# Interface mutations in a nanobody designed against the pleckstrin-2 PH domain

The target was the PH domain of human pleckstrin-2: TVVKQGYLAKQGHKRKNWKVRRFVLRKDPAFLHYYDPSKEENRPVGGFSLRGSLVSALEDNGVPTGVKGNVQGNLFKVITKDDTHYYIQASSKAERAEWIEAIKKLT

The starting nanobody, numbered sequentially along its chain, was: EVQLVESGGGLVQPGRSLTLSCAASGFPNRDMLMGWYRQAPGKQRELVAAILGNVASYADSVKGRFTISRDNAKNSIYLQMNSLRPEDTALYYCAAAETNPFLFKYWGQGTQVTVSS

Folding the sequences together gives this model.
């Protein structure tokens, strides 16, 4: 069941570059998938379970070294149960808050 | 209330460049995903480039040749198309998505790009 979806920027794990992704938040099971917006394929680029995960806003003074391109200051992080770190940037602080709240309800 | 108007299409030879422009009115540029779609005759419409804030993403078919950019002062986005190929021939649309919906909701009328010898 889809709970929320929208477009966010996500940092890549290998190259640490930012890419626009379509995120889909699902429940039952709680899962966050992300898709390449340029492709018609319904196969996600990736995804992870939200069970046992942590989500937090990152303020400008808490942004890790090497995380560039956050000119809007709307960064948040999801840490999965297996300790994978996802850095995500929303288009506004309000959108960031909406996503964090929605994710927290499922963790 | 949202209006998107494309311009800059035309007939060009392979290997040449074109710049498409999309003037937007009725919404703030920074809060919306904007992009360029294209549709060739008999084919499905495909997203070629998208921009969210300062972050751009591209279809594999145009990566390295096309560049999307945004000018917030003019409420406009642009598509710089270099090294054009015949397969880039299409009607190009400017599009915008609302924050909550995942689909592009607002569309321009389209501007034709024809790449031919």
């Amino acid at each position: 069941t889809v709970v929320k979806q929208g477009y966010l920027a996500k940092q890549g794990h290998k190259r640490k570059n930012w890419k626009v992704r379509r995120f889909v938040l699902r429940k039952d099971p709680a899962f966050l998938h992300y898709y390449d917006p340029s492709k018609e394929e319904n196969r996600p680029v990736g995804g992870f379970s939200l069970r046992g995960s942590l989500v937090s806003a990152l303020e400008d003074n808490g942004v890790p070294t090497g995380v560039k391109g956050n000119v809007q200051g709307n960064l948040f992080k999801v840490i999965t149960k297996d300790d994978t770190h996802y850095y995500i940037q929303a288009s506004s602080k309000a959108e960031r808050a909406e996503w964090i709240e929605a994710i927290k309800k499922l963790t | 209330e949202v209006q998107l108007v494309e311009s800059g299409g035309g007939l060009v030879q392979p290997g040449r460049s074109l710049t498409l422009s999309c003037a937007a009115s009725g919404f703030p540029n920074r809060d919306m995903l904007m992009g360029w779609y294209r549709q060739a005759p008999g084919k499905q419409r495909e997203l070629v480039a998208a921009i969210l804030g300062n972050v751009a993403s591209y279809a594999d078919s145009v990566k390295g040749r096309f560049t999307i950019s945004r000018d917030n002062a003019k409420n406009s986005i642009y598509l710089q198309m270099n090294s054009l190929r015949p397969e880039d021939t299409a009607l190009y649309y400017c599009a915008a998505a609302e924050t909550n919906p995942f689909l592009f909701k607002y569309w321009g009328q389209g501007t034709q790009v024809t790449v031919s010898s």

All structures and outcomes described here came from computation, and no affinity was measured.

## CDR3 beside target Y7

The first design carried F102G in the binder's CDR3, and predicted binding was improved. The phenylalanine had rested against target Q5 and R22 while its backbone formed a hydrogen bond to target Y7. Glycine gave up the side-chain packing but kept that bond, suggesting that the backbone was the useful part and that a smaller, more flexible residue let the loop settle more easily. This design became the parent, the best sequence so far and the basis for further mutations.

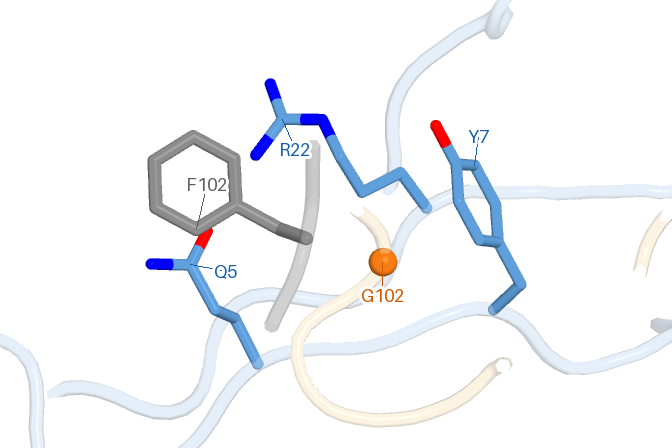
F102G with target Q5, Y7 and R22, showing the old side chain in gray, the new residue in orange and the target residues in blue. Here and below, any dashes link polar atoms that lie close in one sampled model; the description keeps to bonds found in a majority of the models.

## CDR2 and the target surface from V20 to S91

Combining D31G in CDR1 with V55P in CDR2 greatly reduced predicted binding. Binder D31 had only grazed target S91 and S92, whereas V55 had nestled among target A9, W18, K19 and V20. The mutant could not be placed on the target with confidence. Proline may have distorted a closely packed stretch of CDR2, although the two mutations were not separated.

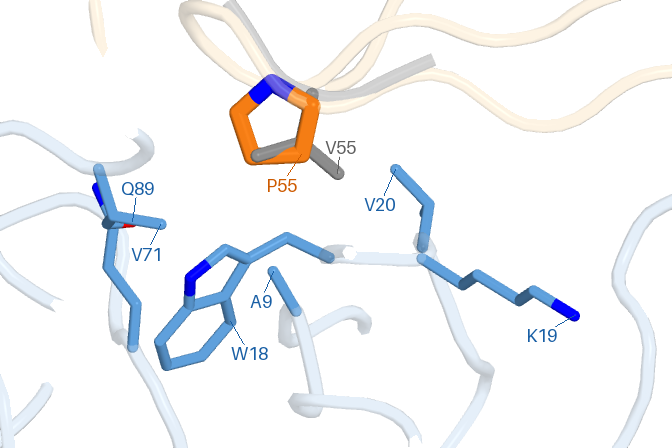
V55P with target A9, W18, K19 and V20.

G53Y, also in CDR2, left predicted binding essentially unchanged. The glycine had made no consistent contact, while tyrosine lay against target Q72, A90 and S91 and hydrogen-bonded to the backbone of the latter two. The site evidently had room for a large ring, but the added contacts brought no clear benefit, and the parent was retained.

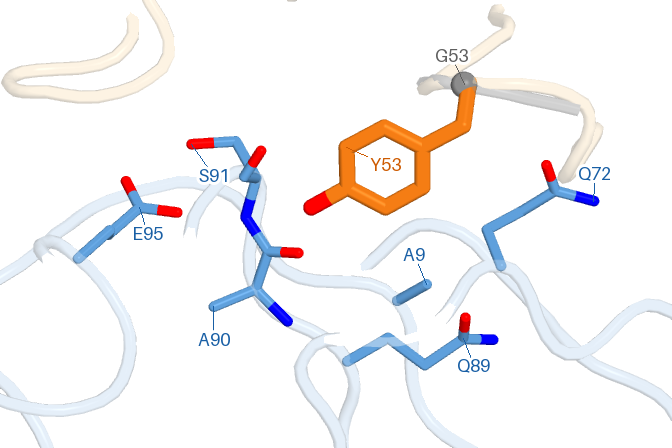
G53Y with target Q72, Q89, A90 and S91.

With G53S at the same position, predicted binding was again about the same. Serine, like glycine, found no lasting partner on the target, so a small polar side chain appeared to offer little here.

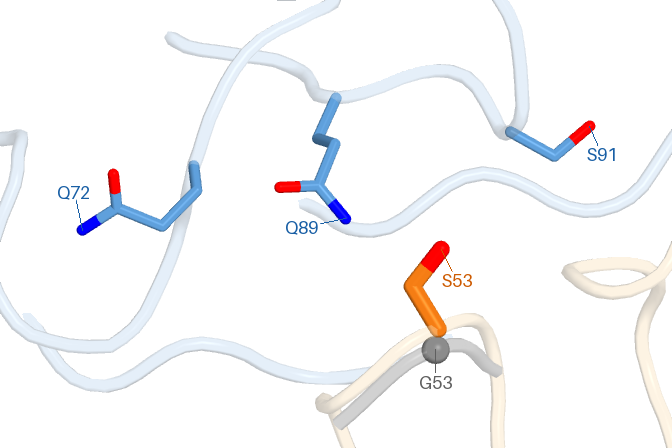
G53S with target Q72, Q89 and S91.

The adjacent CDR2 mutations V55E and A56L together reduced predicted binding sharply, and no reliable complex emerged. In the parent, V55 filled the patch formed by target A9 and W18 to V20, while A56 sat at its edge. Burying a charged glutamate there could have been costly, and leucine could have caused crowding, but this design could not distinguish the two.

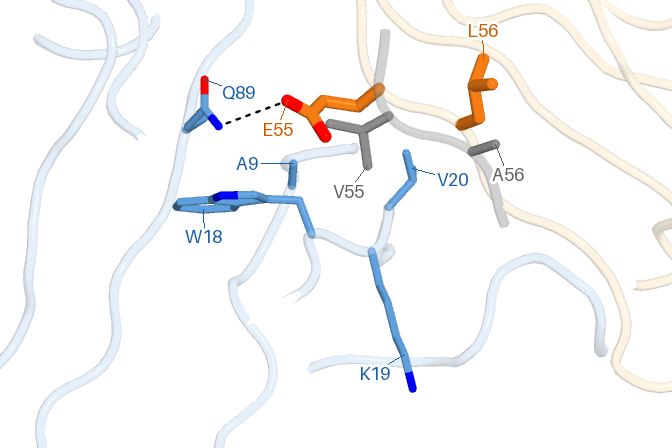
V55E and A56L with target A9, W18, K19 and V20.

A56L alone also produced a large reduction in predicted binding. Alanine had only brushed target W18, K19 and V20, yet with leucine the binding geometry became uncertain. The position probably lacked room for a larger side chain. Because A56L was sufficient for a large loss, the preceding design said little about V55E itself.

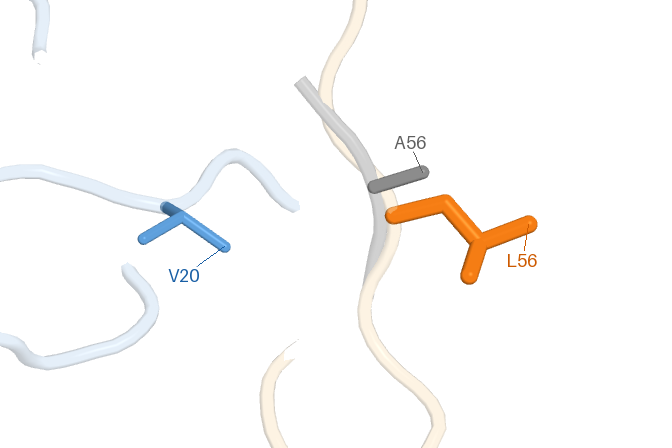
A56L with target V20.

When G53E was paired with S57G, predicted binding was greatly reduced. Binder S57 had leaned on target V20 and hydrogen-bonded to its backbone, using a side chain that glycine lacks. Losing this anchor was a plausible cause, but the mutant gave no dependable structure, and the new charge at position 53 may have contributed.

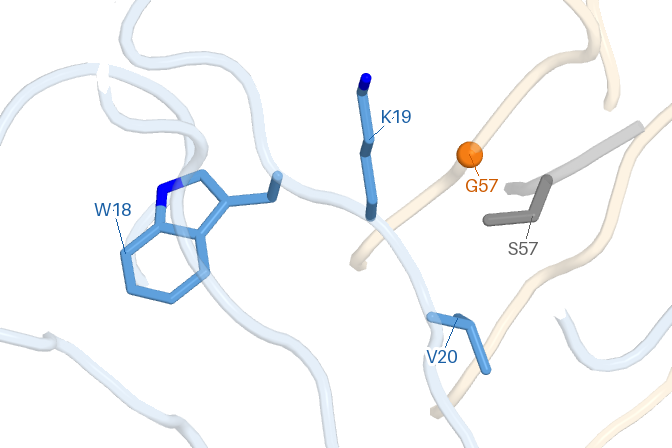
S57G with target W18, K19 and V20.

A design bearing V55M and Y58L in CDR2 showed reduced predicted binding. The compact valine had fitted against target A9 and W18 to V20, while the tyrosine had made only glancing contact with target S38. Methionine may have fitted less well, or the aromatic ring may have supported the nanobody itself. The modelled complex was too uncertain to decide, and the parent still carried F102G alone.

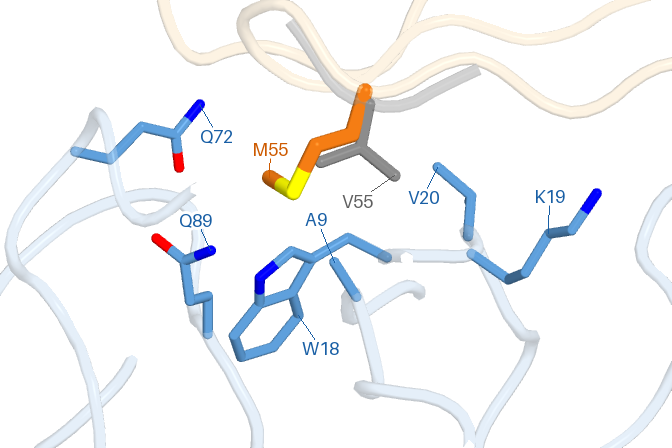
V55M with target A9, W18, K19 and V20.

## Loop positions facing target S38, Y7 and Q89

Introducing A59L in CDR2 together with G102L in CDR3 reduced predicted binding. Binder L59 turned a marginal contact with target S38 into packing, and binder A97 gained contact with target Y7. Binder L102 spread across target Q5, G6, Y7 and R22, but no longer made the backbone hydrogen bond to Y7. As with F102G, this suggested that bulk at position 102 was unhelpful, though A59L could have shared responsibility.

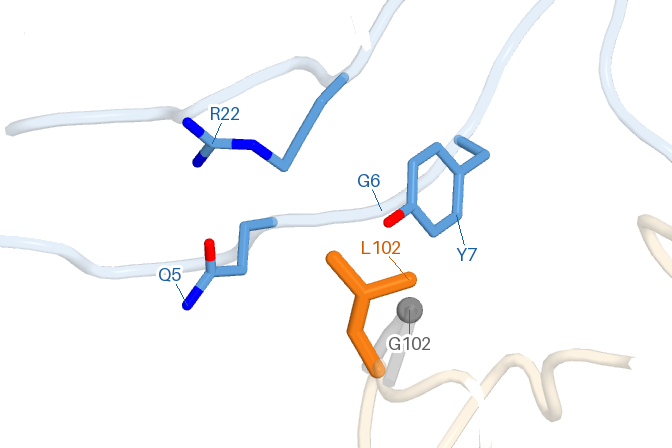
G102L with target Q5, G6, Y7 and R22.

G53V in CDR2 greatly improved predicted binding. Where glycine had lacked a stable contact, valine packed against target Q89. Elsewhere, binder N29 gained a hydrogen bond to target S91, and binder F104 met target Y7. Since neither serine nor tyrosine had helped, the benefit may have come from a compact, branched, nonpolar side chain that both fitted the surface and restrained the loop. The new parent carried G53V and F102G.

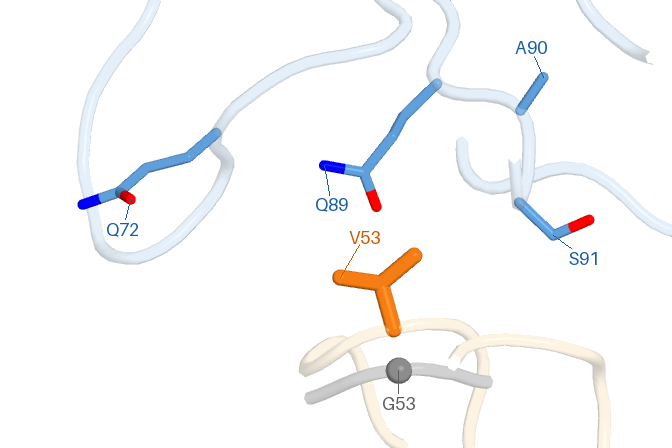
G53V with target Q72, Q89, A90 and S91.

## CDR1 and CDR3 around target Y7 and the E95 helix

Predicted binding was effectively unchanged by T99Y in CDR3. Threonine had rested on E95 in the target helix, and tyrosine preserved that contact while adding packing and a hydrogen bond with target E98. These probably exposed interactions may have done little more than replace contacts with water, and the mutation was not kept.

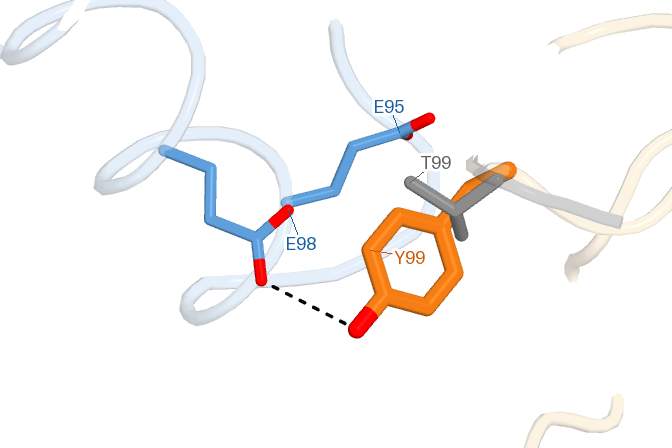
T99Y with target E95 and E98.

The next design combined M34L in CDR1 with P101A in CDR3, and predicted binding was improved. Neither residue at position 34 engaged the target consistently. Proline at 101 had skimmed target Q5, and alanine stayed similarly peripheral beside target Q5, G6 and Y7.

The larger changes lay elsewhere. Binder L33 gained packing with target V20, V53 reached target S91, and T99 formed a backbone-to-backbone hydrogen bond with target Y7, while the recently acquired contacts of binder N29 and F104 disappeared. An indirect adjustment of the loops seemed likely, although neither mutation could be credited alone. Both were carried into the parent.

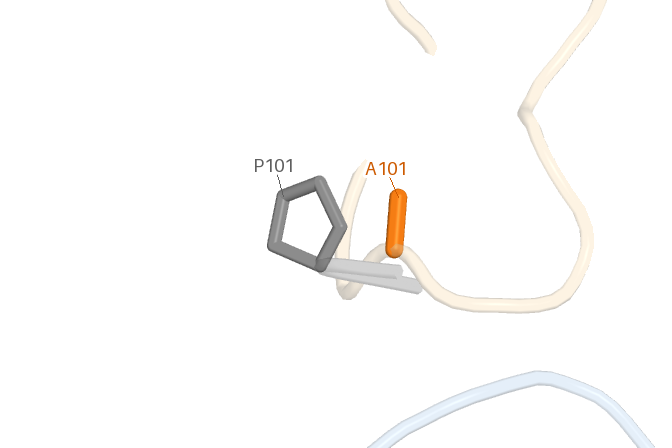
P101A, with no target residue near enough to be drawn.

L33F in CDR1 led to reduced predicted binding. Phenylalanine kept the leucine's contacts with target Y7 and V20 and extended to target P37, and binder R30 gained a salt bridge to target E95. However, binder S57 lost its packing against target V20. The larger ring may have disturbed the neighboring CDR2 fit, and leucine was retained.

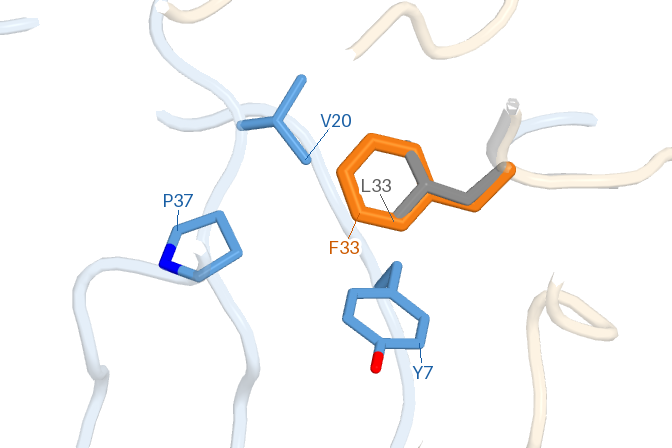
L33F with target Y7, V20 and P37.

With T99R in CDR3, predicted binding was greatly reduced. In the current parent, threonine hydrogen-bonded to target E95 and paired through its backbone with target Y7. Arginine maintained the pairing and formed salt bridges with target E95 and E98, but binder G102 lost its backbone hydrogen bond to Y7. Reaching the acidic helix may therefore have pulled the rest of CDR3 out of alignment with the target strand.

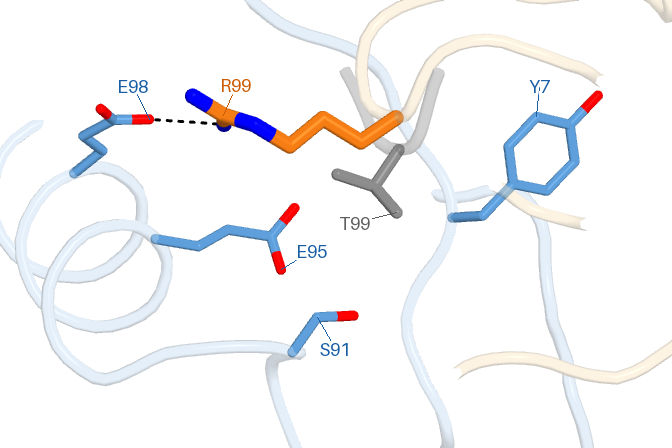
T99R with target Y7, S91, E95 and E98.

The CDR1 mutation R30K made no appreciable difference to predicted binding. Arginine had only just reached target S91, lysine made no persistent contact, and binder D31 picked up a hydrogen bond to S91. This was consistent with a peripheral position that accepted either basic residue, and the parent stayed as it was.

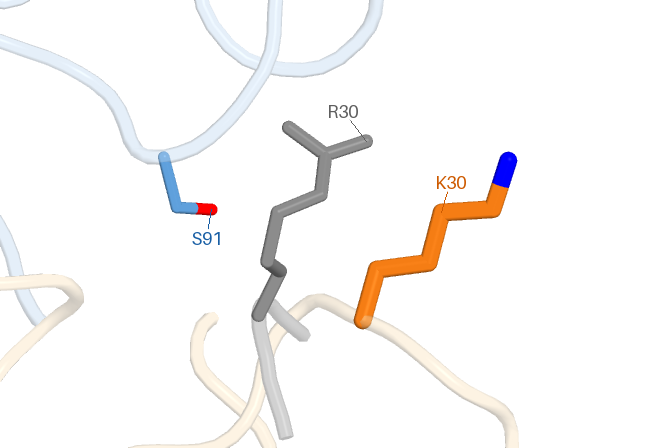
R30K with target S91.

N100R in CDR3 left predicted binding about level with that of the parent. Asparagine had lain at the fringe of target Q5, G6 and E95, whereas arginine packed against target E95 and formed salt bridges with it and E98. Pairing charges with the helix again gave no advantage, perhaps because the cost of desolvating and ordering the side chains offset their attraction. The mutation was not carried forward.

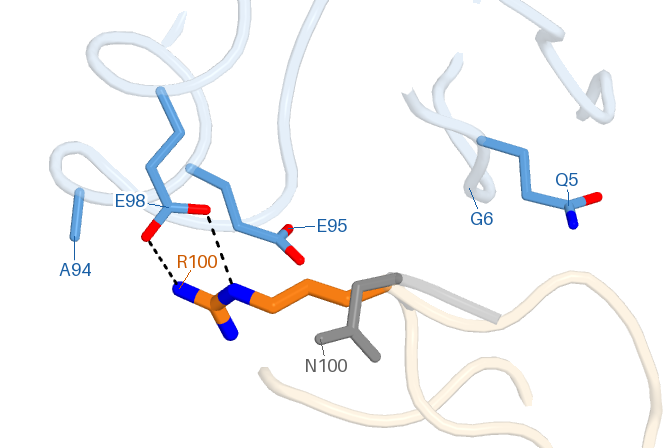
N100R with target Q5, G6, E95 and E98.

For T99N, predicted binding was reduced. Asparagine preserved the threonine's hydrogen bonds with target Y7 and E95, and added others to the Y7 backbone and to target S91. Meanwhile, binder L33 lost contact with target V20, and binder L103 lost its backbone hydrogen bond to target Y7. Asparagine and arginine had thus each cost a CDR3 bond to Y7, a loss not seen with the neutral tyrosine in an earlier parent. The seating of the whole loop appeared to matter more than local gains at position 99.

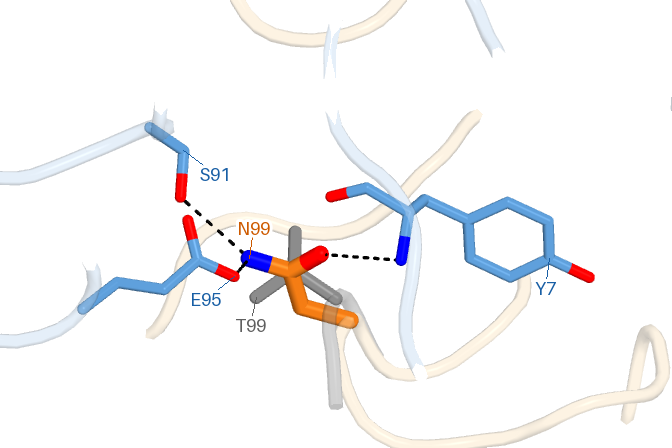
T99N with target Y7, S91 and E95.

## The base of CDR2 opposite target V20

A50R, at the start of CDR2, caused a large reduction in predicted binding. Alanine had lightly contacted target V20, and the arginine design yielded no trustworthy placement. A long, charged side chain probably could not be accommodated in this confined part of the interface.

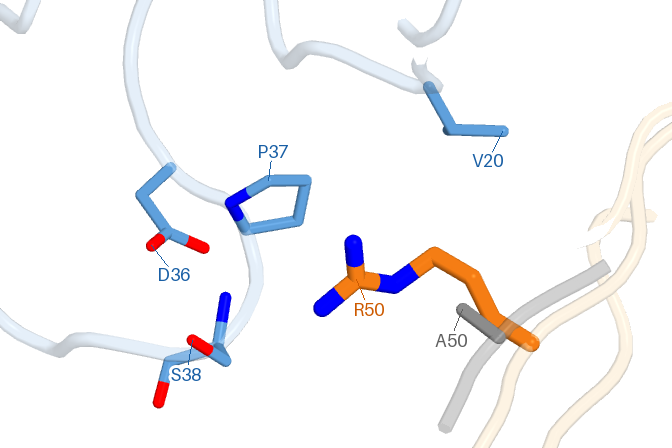
A50R with target V20, D36, P37 and S38.

## The interface as a whole

The best design carried M34L, G53V, P101A and F102G. Its interface was modelled with confidence, and its predicted binding was greatly improved over that of the starting nanobody.

Its sequence was: EVQLVESGGGLVQPGRSLTLSCAASGFPNRDMLLGWYRQAPGKQRELVAAILVNVASYADSVKGRFTISRDNAKNSIYLQMNSLRPEDTALYYCAAAETNAGLFKYWGQGTQVTVSS

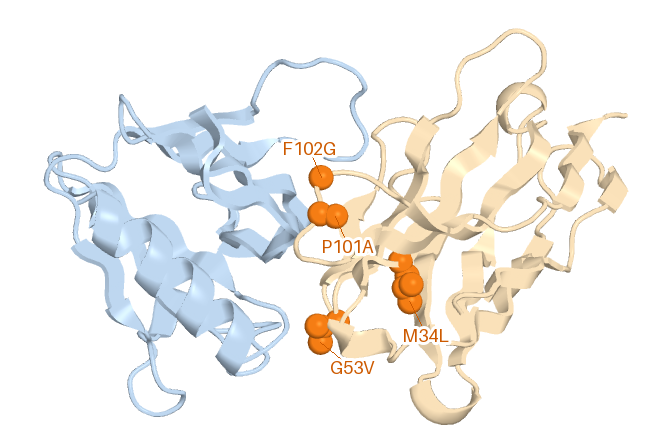
The final complex, with the target in pale blue, the binder in pale orange and the side chains that differ from the start as orange spheres.

The predictions favored modestly sized nonpolar side chains against the target's strands. Binder L33 and A97 covered target Y7, L33 and L52 met target V20, and V55 occupied the patch of target A9 and W18 to V20. Valine was the best residue tried at binder position 53, where it finally lay against target Q72 and S91. The small hydroxyl side chain of binder S57 bonded to the target V20 backbone. At the adjoining target loop, binder L47 packed against P37 and S38 and the acidic binder D60 paired with target K39, although neither binder position was varied.

In CDR3, the predictions favored keeping the backbone of binder residues 99, 102 and 103 hydrogen-bonded to target Y7, with glycine at 102 and a threonine at 99 that also reached target E95. They disfavored the larger residues tried at binder positions 33, 50 and 56, and arginine or asparagine at 99. Changes at binder V55 and S57 also fared poorly, though only in combination with other mutations. Extra salt bridges to the target helix brought no predicted gain, so the preferred binder combined compact hydrophobic packing with undisturbed backbone hydrogen bonds.